An antibody Fv against a clostridial PaaI family thioesterase

The target is a PaaI family thioesterase from Clostridia, possibly one domain of the full protein.

Target sequence: MYIDEIKKRFADDLFATQSAGIVPVEAGEGYAVCRLEINQSHRNAMGGLMGGVVFTLCDFAFAIASNGLDKPYTMTLSSSISFLSQPKGKIVTARADKIKEGRHASFYEVTVTDEFDNIIARALFNGYRISGEEKQG

Starting design: VH: EVQLVESGGGLVQPGGSLRLSCAASGFTFSDYSMVWVRQAPGKGLEWVAFIRYTEGTTYYADTMKGRFTISRDNSKNTLYLQMNSLRAEDTAVYYCTRPRLTSLLFAVWGQGTLVTVSS VL: DIQMTQSPSSLSASVGDRVTITCSASSSIFEVYWYQQKPGKSPKPWIYRTSNLVSGVPSRFSGSGSGTDFTLTISSLQPEDFATYYCQHSGLSSSTFGQGTKVEIK

A model of the two together, with the target as the first chain:
Amino acid sequence: MYIDEIKKRFADDLFATQSAGIVPVEAGEGYAVCRLEINQSHRNAMGGLMGGVVFTLCDFAFAIASNGLDKPYTMTLSSSISFLSQPKGKIVTARADKIKEGRHASFYEVTVTDEFDNIIARALFNGYRISGEEKQG
Amino acid sequence: EVQLVESGGGLVQPGGSLRLSCAASGFTFSDYSMVWVRQAPGKGLEWVAFIRYTEGTTYYADTMKGRFTISRDNSKNTLYLQMNSLRAEDTAVYYCTRPRLTSLLFAVWGQGTLVTVSS
Amino acid sequence: DIQMTQSPSSLSASVGDRVTITCSASSSIFEVYWYQQKPGKSPKPWIYRTSNLVSGVPSRFSGSGSGTDFTLTISSLQPEDFATYYCQHSGLSSSTFGQGTKVEIK
């Protein structure tokens, strides 16, 4: 399965996969879905889901969507994230979708929801293709 | 109230064309990807086509590729399915459906529109 | 593409019976979705991510499975559960439904 190869390729992103426990669920051309089961280590002192964990979830989904199984030629250049609500459930899911791919720049949108479809965050990611090889799509 | 309403079905001869419409209301249509699913009489559900909310990227079942075109007009909150070169096996109820934002559970369905391809 | 095969194609059972429907994928998948459809009606989302009930689905329904084999179970069949049930593997670029399991009440 393609998703199994994605899991193998990104397994060494230990901050995402081990420290946070983020799991890739789906991936394809220009998109990825990642999931996180919330536990106590993800919560701040007020009991809320930490923004940094939500951002890590988004960044991991972006990395998969923009790189897939190709060599990692795209890195995060900049991101803007809006934290819109706290989850009411125990699971948060991020979906990254390609907005546009240029010669060197890529633009992705990431939406985060809980299992009840409450919107937790939305983010925009700008990526840069380091190797200079011209890949379309 | 979230609603999807299909229209444009009817009787058409083999080799003919038909355009289905799906009117959406009660939600921000441009935020959602949309899907067509069909069901032949007495048969199961068959995924037909998908259109992404960003870029307008489309995907089709192999059996429909080249004959059907999914499209959308966000200013009219309407999803379309242009069906060309129709065959008897295309006879079905056609549903439009809306997936959830971050998953592909087909959460909202219209009531369907019947397409009959018969000489 | 992933094929989804449901078993049985139909079954007949009495009110109060335990009913199990199976769904087998042609290769390993992460999760399945389930839909209920009554005659003349549109499908309804029923179970998502293998085991999670859609809001409003009675607790007598449950889902389980992993890898290639998934199940939907009704612990005590009720008259309103007469319907056809479809499993689904859903991906962005393609989606596949099982052929359906028709549940009939004796």

Residues are numbered sequentially along each chain, without an antibody numbering scheme. Nothing here is measured: every structure and every effect on binding is a model's prediction.

The starting design lays heavy-chain CDR-H3 across target strands, where its T102 nestles among target T93, R95, T111, V112 and T113 and hydrogen-bonds to T113. Heavy-chain R52 forms a salt bridge with target D97, and heavy-chain Y53 hydrogen-bonds to target D97 and E109. Light-chain F30 rests on target V23 and V25, while light-chain E31 and R49 both meet target R35. Each candidate is made from, and compared with, the best so far, called the working design.

1. Summary for heavy-chain L104F with light-chain S90V: a predicted setback. The leucine only grazes target R95, and the serine has no stable contact. The candidate cannot be placed reliably on the target. Added bulk may crowd the loops, but these sparse contacts do not explain the loss.

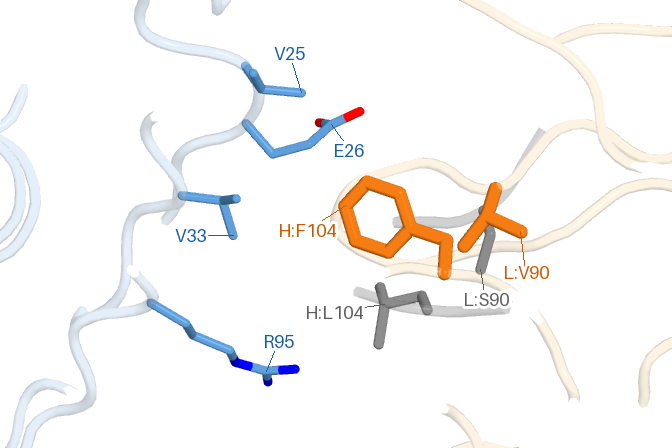
Heavy-chain L104F and light-chain S90V near target V25, E26, V33 and R95, with old side chains gray, new ones orange and target residues blue. Dashes in these pictures mark polar contacts in a single prediction; the text counts only contacts that most of the models share.

2. According to the prediction, light-chain E31D with L92F makes the binder worse at holding the target. Before the change, E31 pairs with target R35, and L92 meets target Y31 through packing and a backbone hydrogen bond. Afterward the binding mode is uncertain. Either the shorter acid or the rigid ring could be responsible.

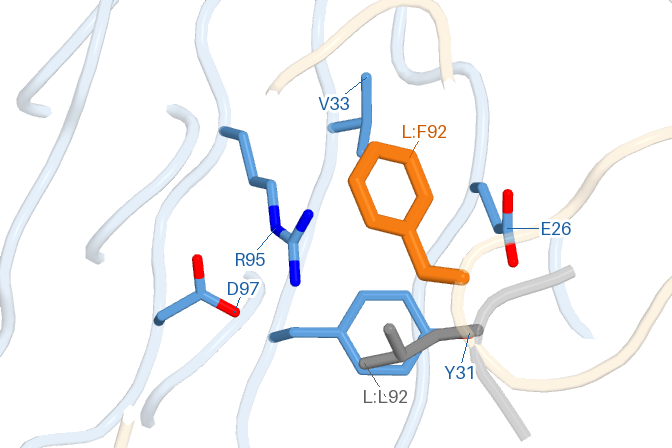
Light-chain L92F near target E26, Y31, V33, R95 and D97.

3. Predicted affinity class for light-chain S27Y with R49K: compromised. The serine brushes target M1, and the arginine lies against target R35 despite their like charges. Lysine keeps that charge while giving up arginine's flat end group. No dependable pose emerges, and the two effects cannot be separated.

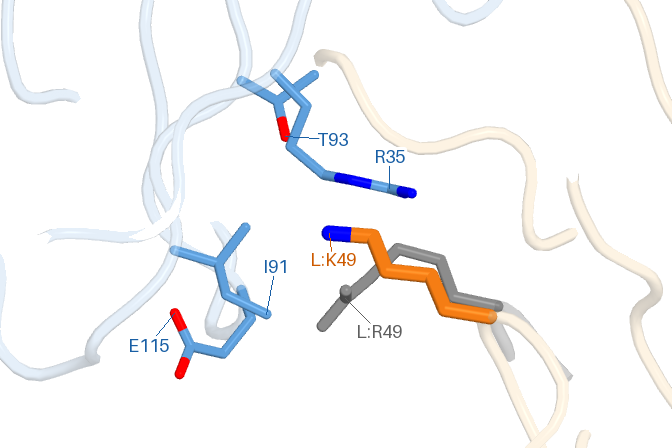
Light-chain R49K near target R35, I91, T93 and E115.

4. The pairing of heavy-chain F50V and T54I is worth a look, because it leaves predicted binding about where it was. Position 50 loses its marginal touch on target R95. Isoleucine turns a glancing contact with target K98 and E109 into packing on D97 and E109, but heavy-chain Y53 loses its hydrogen bond to target E109. Gain and loss may cancel, and neither substitution is kept.

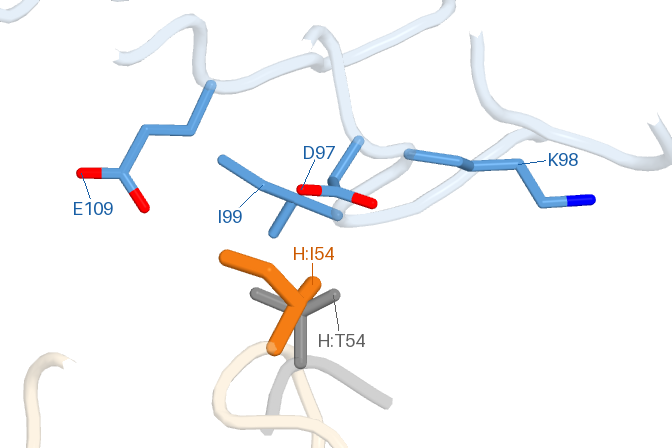
Heavy-chain T54I near target D97, K98, I99 and E109.

5. Owing to heavy-chain R52A with R100H, the modelled complex weakens. R52 supplies the salt bridge to target D97, while R100 hydrogen-bonds to the backbone of target E115 and leans on D117. The candidate has no well-defined placement, plausibly because two long cations leave an acidic surface at once.

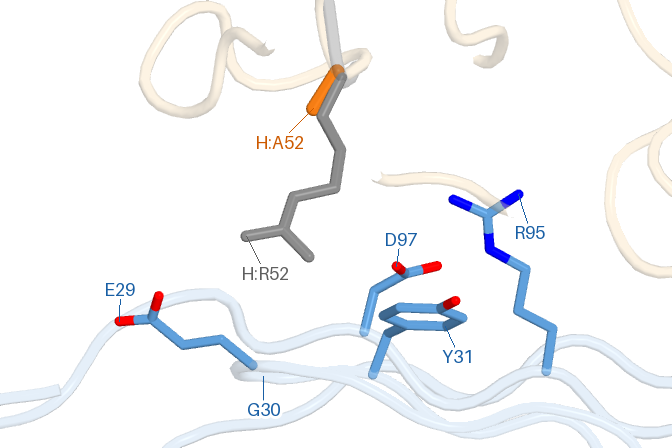
Heavy-chain R52A, laid onto the earlier design's pose, near target Y31, R95 and D97.

6. Summary for light-chain G91P: a computed setback. The glycine only skims target E26 and Y31, yet with proline the pose becomes uncertain. Proline restricts the backbone and removes its amide hydrogen, so the cost probably lies in the shape of CDR-L3.

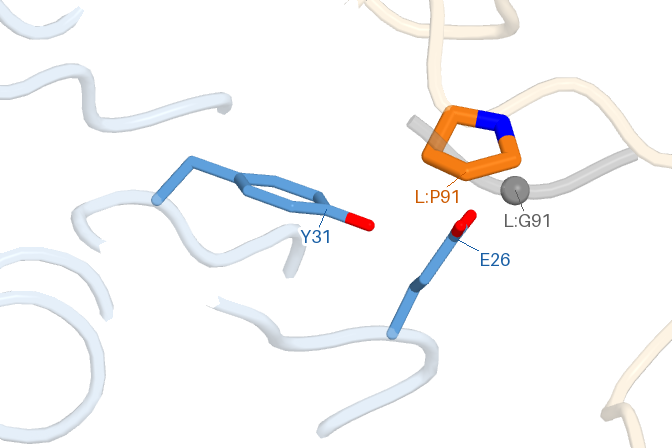
Light-chain G91P near target E26 and Y31.

7. The model predicts that heavy-chain Y53R with T102Y leaves the binder less able to hold the target. The original residues hydrogen-bond to target D97 and E109, and to T113, respectively; the candidate finds no reliable fit. Arginine could in principle suit the acids, while tyrosine may be too large for the threonine's snug site. Neither is tested alone.

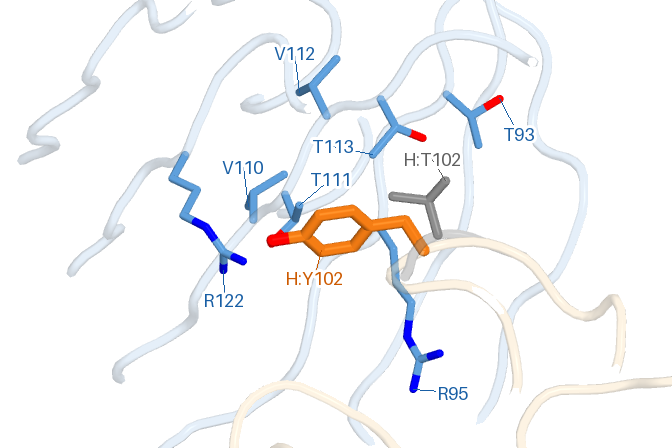
Heavy-chain T102Y, laid onto the earlier design's pose, near target T93, R95, T111, T113 and R122.

8. Expected affinity class for light-chain R49G: compromised. Glycine removes the like charge beside target R35, but also the side chain that rests on it, and the model cannot settle on a pose. Relieving repulsion is apparently not enough when the space is left empty.

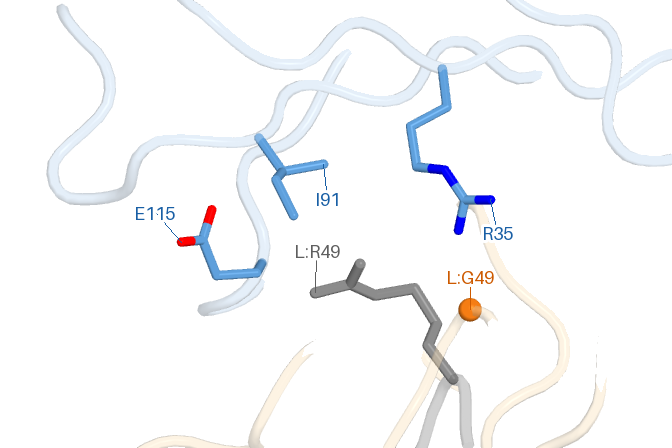
Light-chain R49G near target R35, I91 and E115.

9. Heavy-chain L104E with light-chain R49W merits a look, because it improves predicted binding. Glutamate turns a faint contact with target R95 into a salt bridge. Tryptophan still lies on target R35, now without repulsion, and also covers I91, T93 and E115. Light-chain L92 gains contact with target G28. A broad, neutral ring plausibly offers what lysine and glycine cannot, though the substitutions share the credit. Both enter the working design.

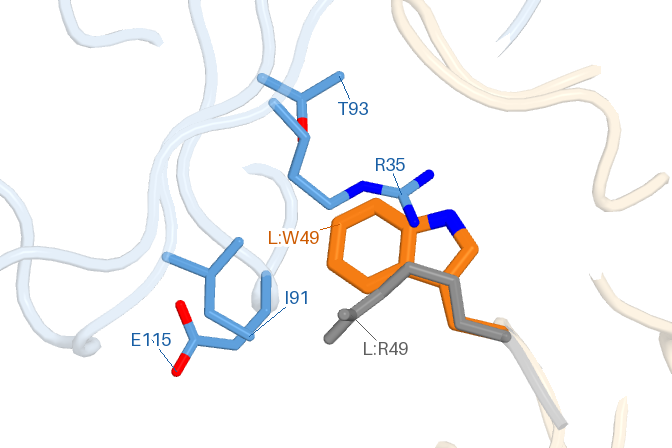
Light-chain R49W near target R35, I91, T93 and E115.

10. With heavy-chain T102V and light-chain L92F, the modelled complex weakens greatly. The threonine sits among target T93, R95, T111 and T113, and the leucine touches target G28; the candidate has no trustworthy pose. Valine matches threonine's shape but cannot hydrogen-bond to target T113. That is a plausible cause, but L92F also appears in the weaker candidate 2.

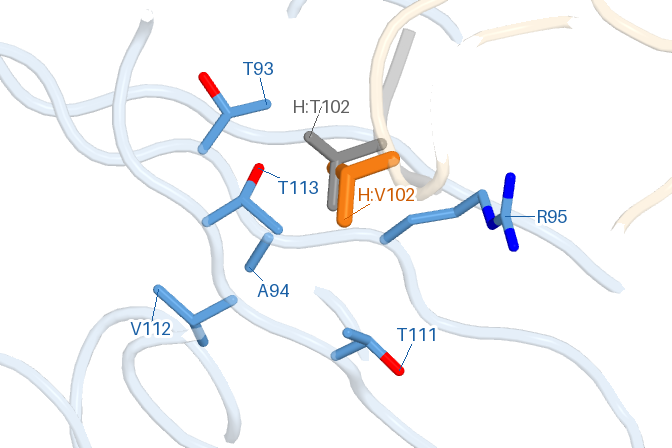
Heavy-chain T102V near target T93, R95, T111 and T113.

11. Summary for heavy-chain E104L with light-chain E31V: a predicted improvement. The salt bridges to target R95 and R35 both vanish, and the pose shifts. Leucine now packs against target Y31 and R95, and valine against target E26. In the heavy chain, D31 gains contact with target I119, Y32 a hydrogen bond to D117, and R52 a salt bridge to E109. Heavy-chain Y53 stops packing on target D97, and heavy-chain R100 lets go of target E115 and D117. Releasing the old charge pairs may allow a better overall seat. The working design takes both substitutions, restoring the original leucine.

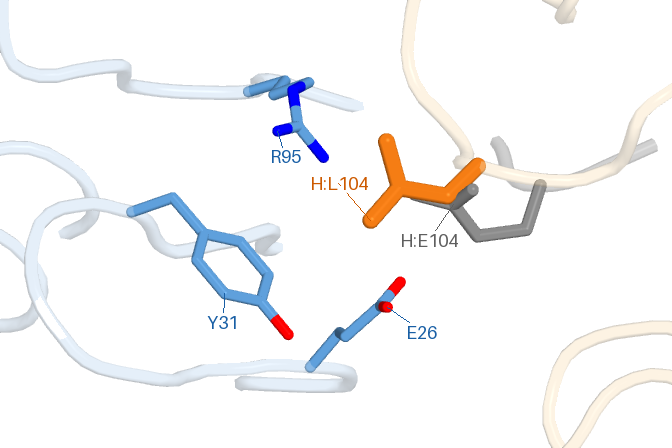
Heavy-chain E104L near target E26, Y31 and R95.

12. By the prediction, heavy-chain L104M makes the binder better at holding the target. Methionine keeps the contact with target R95 but drops Y31. Heavy-chain R52 gains packing on target D97 and I99, while heavy-chain Y53 loses packing on target E109 and a hydrogen bond to R122. These trades do not clearly explain the gain, though an unbranched, flexible side chain may let the interface settle. The substitution is carried forward.

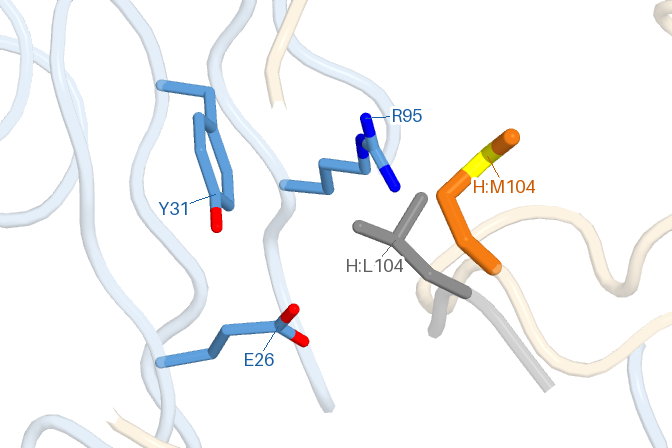
Heavy-chain L104M near target E26, Y31 and R95.

13. Computed affinity class for heavy-chain R98F with light-chain L92R: compromised. Position 98 loses its faint contact with target D117. At position 92, arginine keeps leucine's packing on target G30 and Y31, but exchanges that on D97 and K98 for hydrogen bonds involving backbone atoms, to R95 and K98. Heavy-chain Y53 regains its bond to target R122, whereas heavy-chain D31 loses its own. Heavy-chain R52 loses both packing and its salt bridge with target D97, which may outweigh the new bonds. The working design stands.

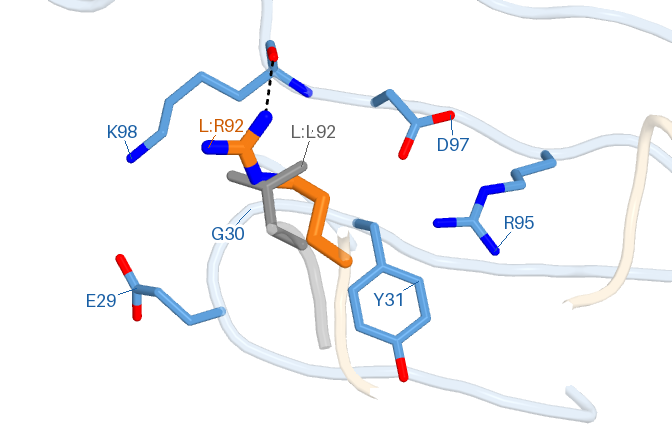
Light-chain L92R near target G30, Y31, R95, D97 and K98.

14. Heavy-chain Y53T deserves a look, because it severely impairs predicted binding. Tyrosine hydrogen-bonds to target E109 and lies against R122; threonine makes no lasting contact. Heavy-chain R52 and M104 also lose packing on target I99 and R95, respectively. A hydroxyl alone is apparently insufficient without the ring's reach and surface.

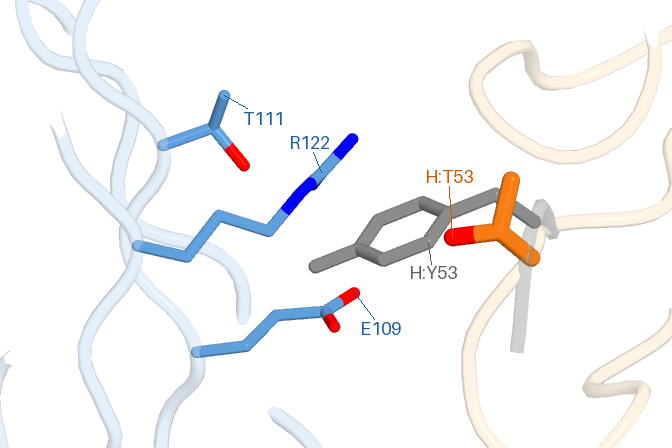
Heavy-chain Y53T near target E109, T111 and R122.

15. Owing to heavy-chain R98K with light-chain V31D, the modelled complex weakens sharply. Lysine loses the arginine's slight touch on target D117. Aspartate trades valine's contact with target E26 for a salt bridge to R35, and the pose shifts. Earlier contacts return: heavy-chain R100 with target E115 and D117, and light-chain W49 with target R35. Heavy-chain D31, R52 and M104 lose packing on target I119, I99 and R95, respectively. The acid may draw the Fv back toward its earlier seat, although R98K could contribute.

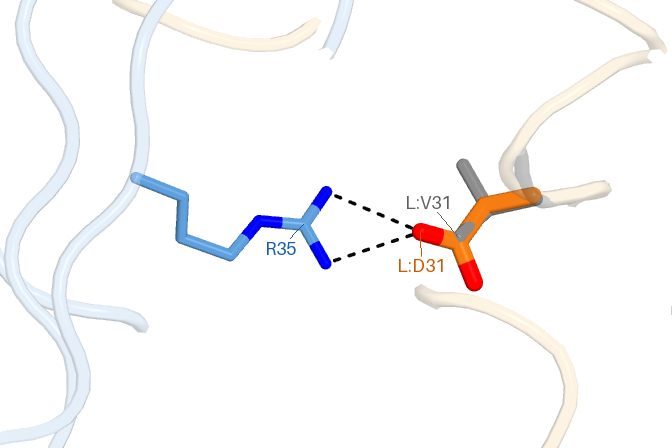
Light-chain V31D beside target R35, with the old binder laid onto the new pose.

The best design overall is candidate 12, carrying heavy-chain L104M and light-chain E31V and R49W. It has a confidently modelled interface and is predicted to bind far better than the starting design.

Final design: VH: EVQLVESGGGLVQPGGSLRLSCAASGFTFSDYSMVWVRQAPGKGLEWVAFIRYTEGTTYYADTMKGRFTISRDNSKNTLYLQMNSLRAEDTAVYYCTRPRLTSMLFAVWGQGTLVTVSS VL: DIQMTQSPSSLSASVGDRVTITCSASSSIFVVYWYQQKPGKSPKPWIYWTSNLVSGVPSRFSGSGSGTDFTLTISSLQPEDFATYYCQHSGLSSSTFGQGTKVEIK

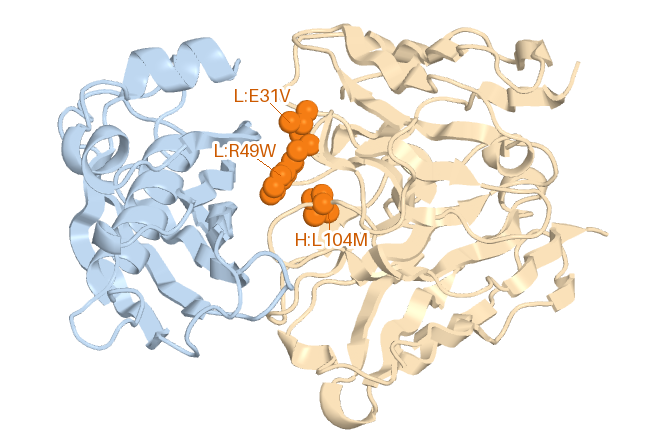
The whole final complex, with the target pale blue, the binder pale orange and side chains that differ from the start as orange spheres.

In the heavy chain, the predictions favor a long cation at position 52 to bridge target D97 and E109, and tyrosine at 53 to reach target E109 and R122. They favor flexible, nonpolar methionine at 104 against target R95. A small hydroxyl-bearing residue appears to suit 102, beside target T113, although its replacements come only in pairs. Heavy-chain D31, Y32 and L101 cover the target loop holding D117 and I119.

In the light chain, the favored surface is largely aromatic and nonpolar. F30 spans target Y2, I3, I6 and V25 to A27. W49 covers target V25, V33 and T93 and, like light-chain Y33, hydrogen-bonds to target E26. A small hydrophobic residue at 31 also meets target E26, and leucine at 92 rests on target G30, Y31, D97 and K98.

The predictions argue against glycine at light-chain 49, proline at light-chain 91 and shortening heavy-chain Y53 to threonine. More tentatively, they discourage phenylalanine or arginine at light-chain 92, and an acid at light-chain 31, whose salt bridge to target R35 accompanies the less favored poses.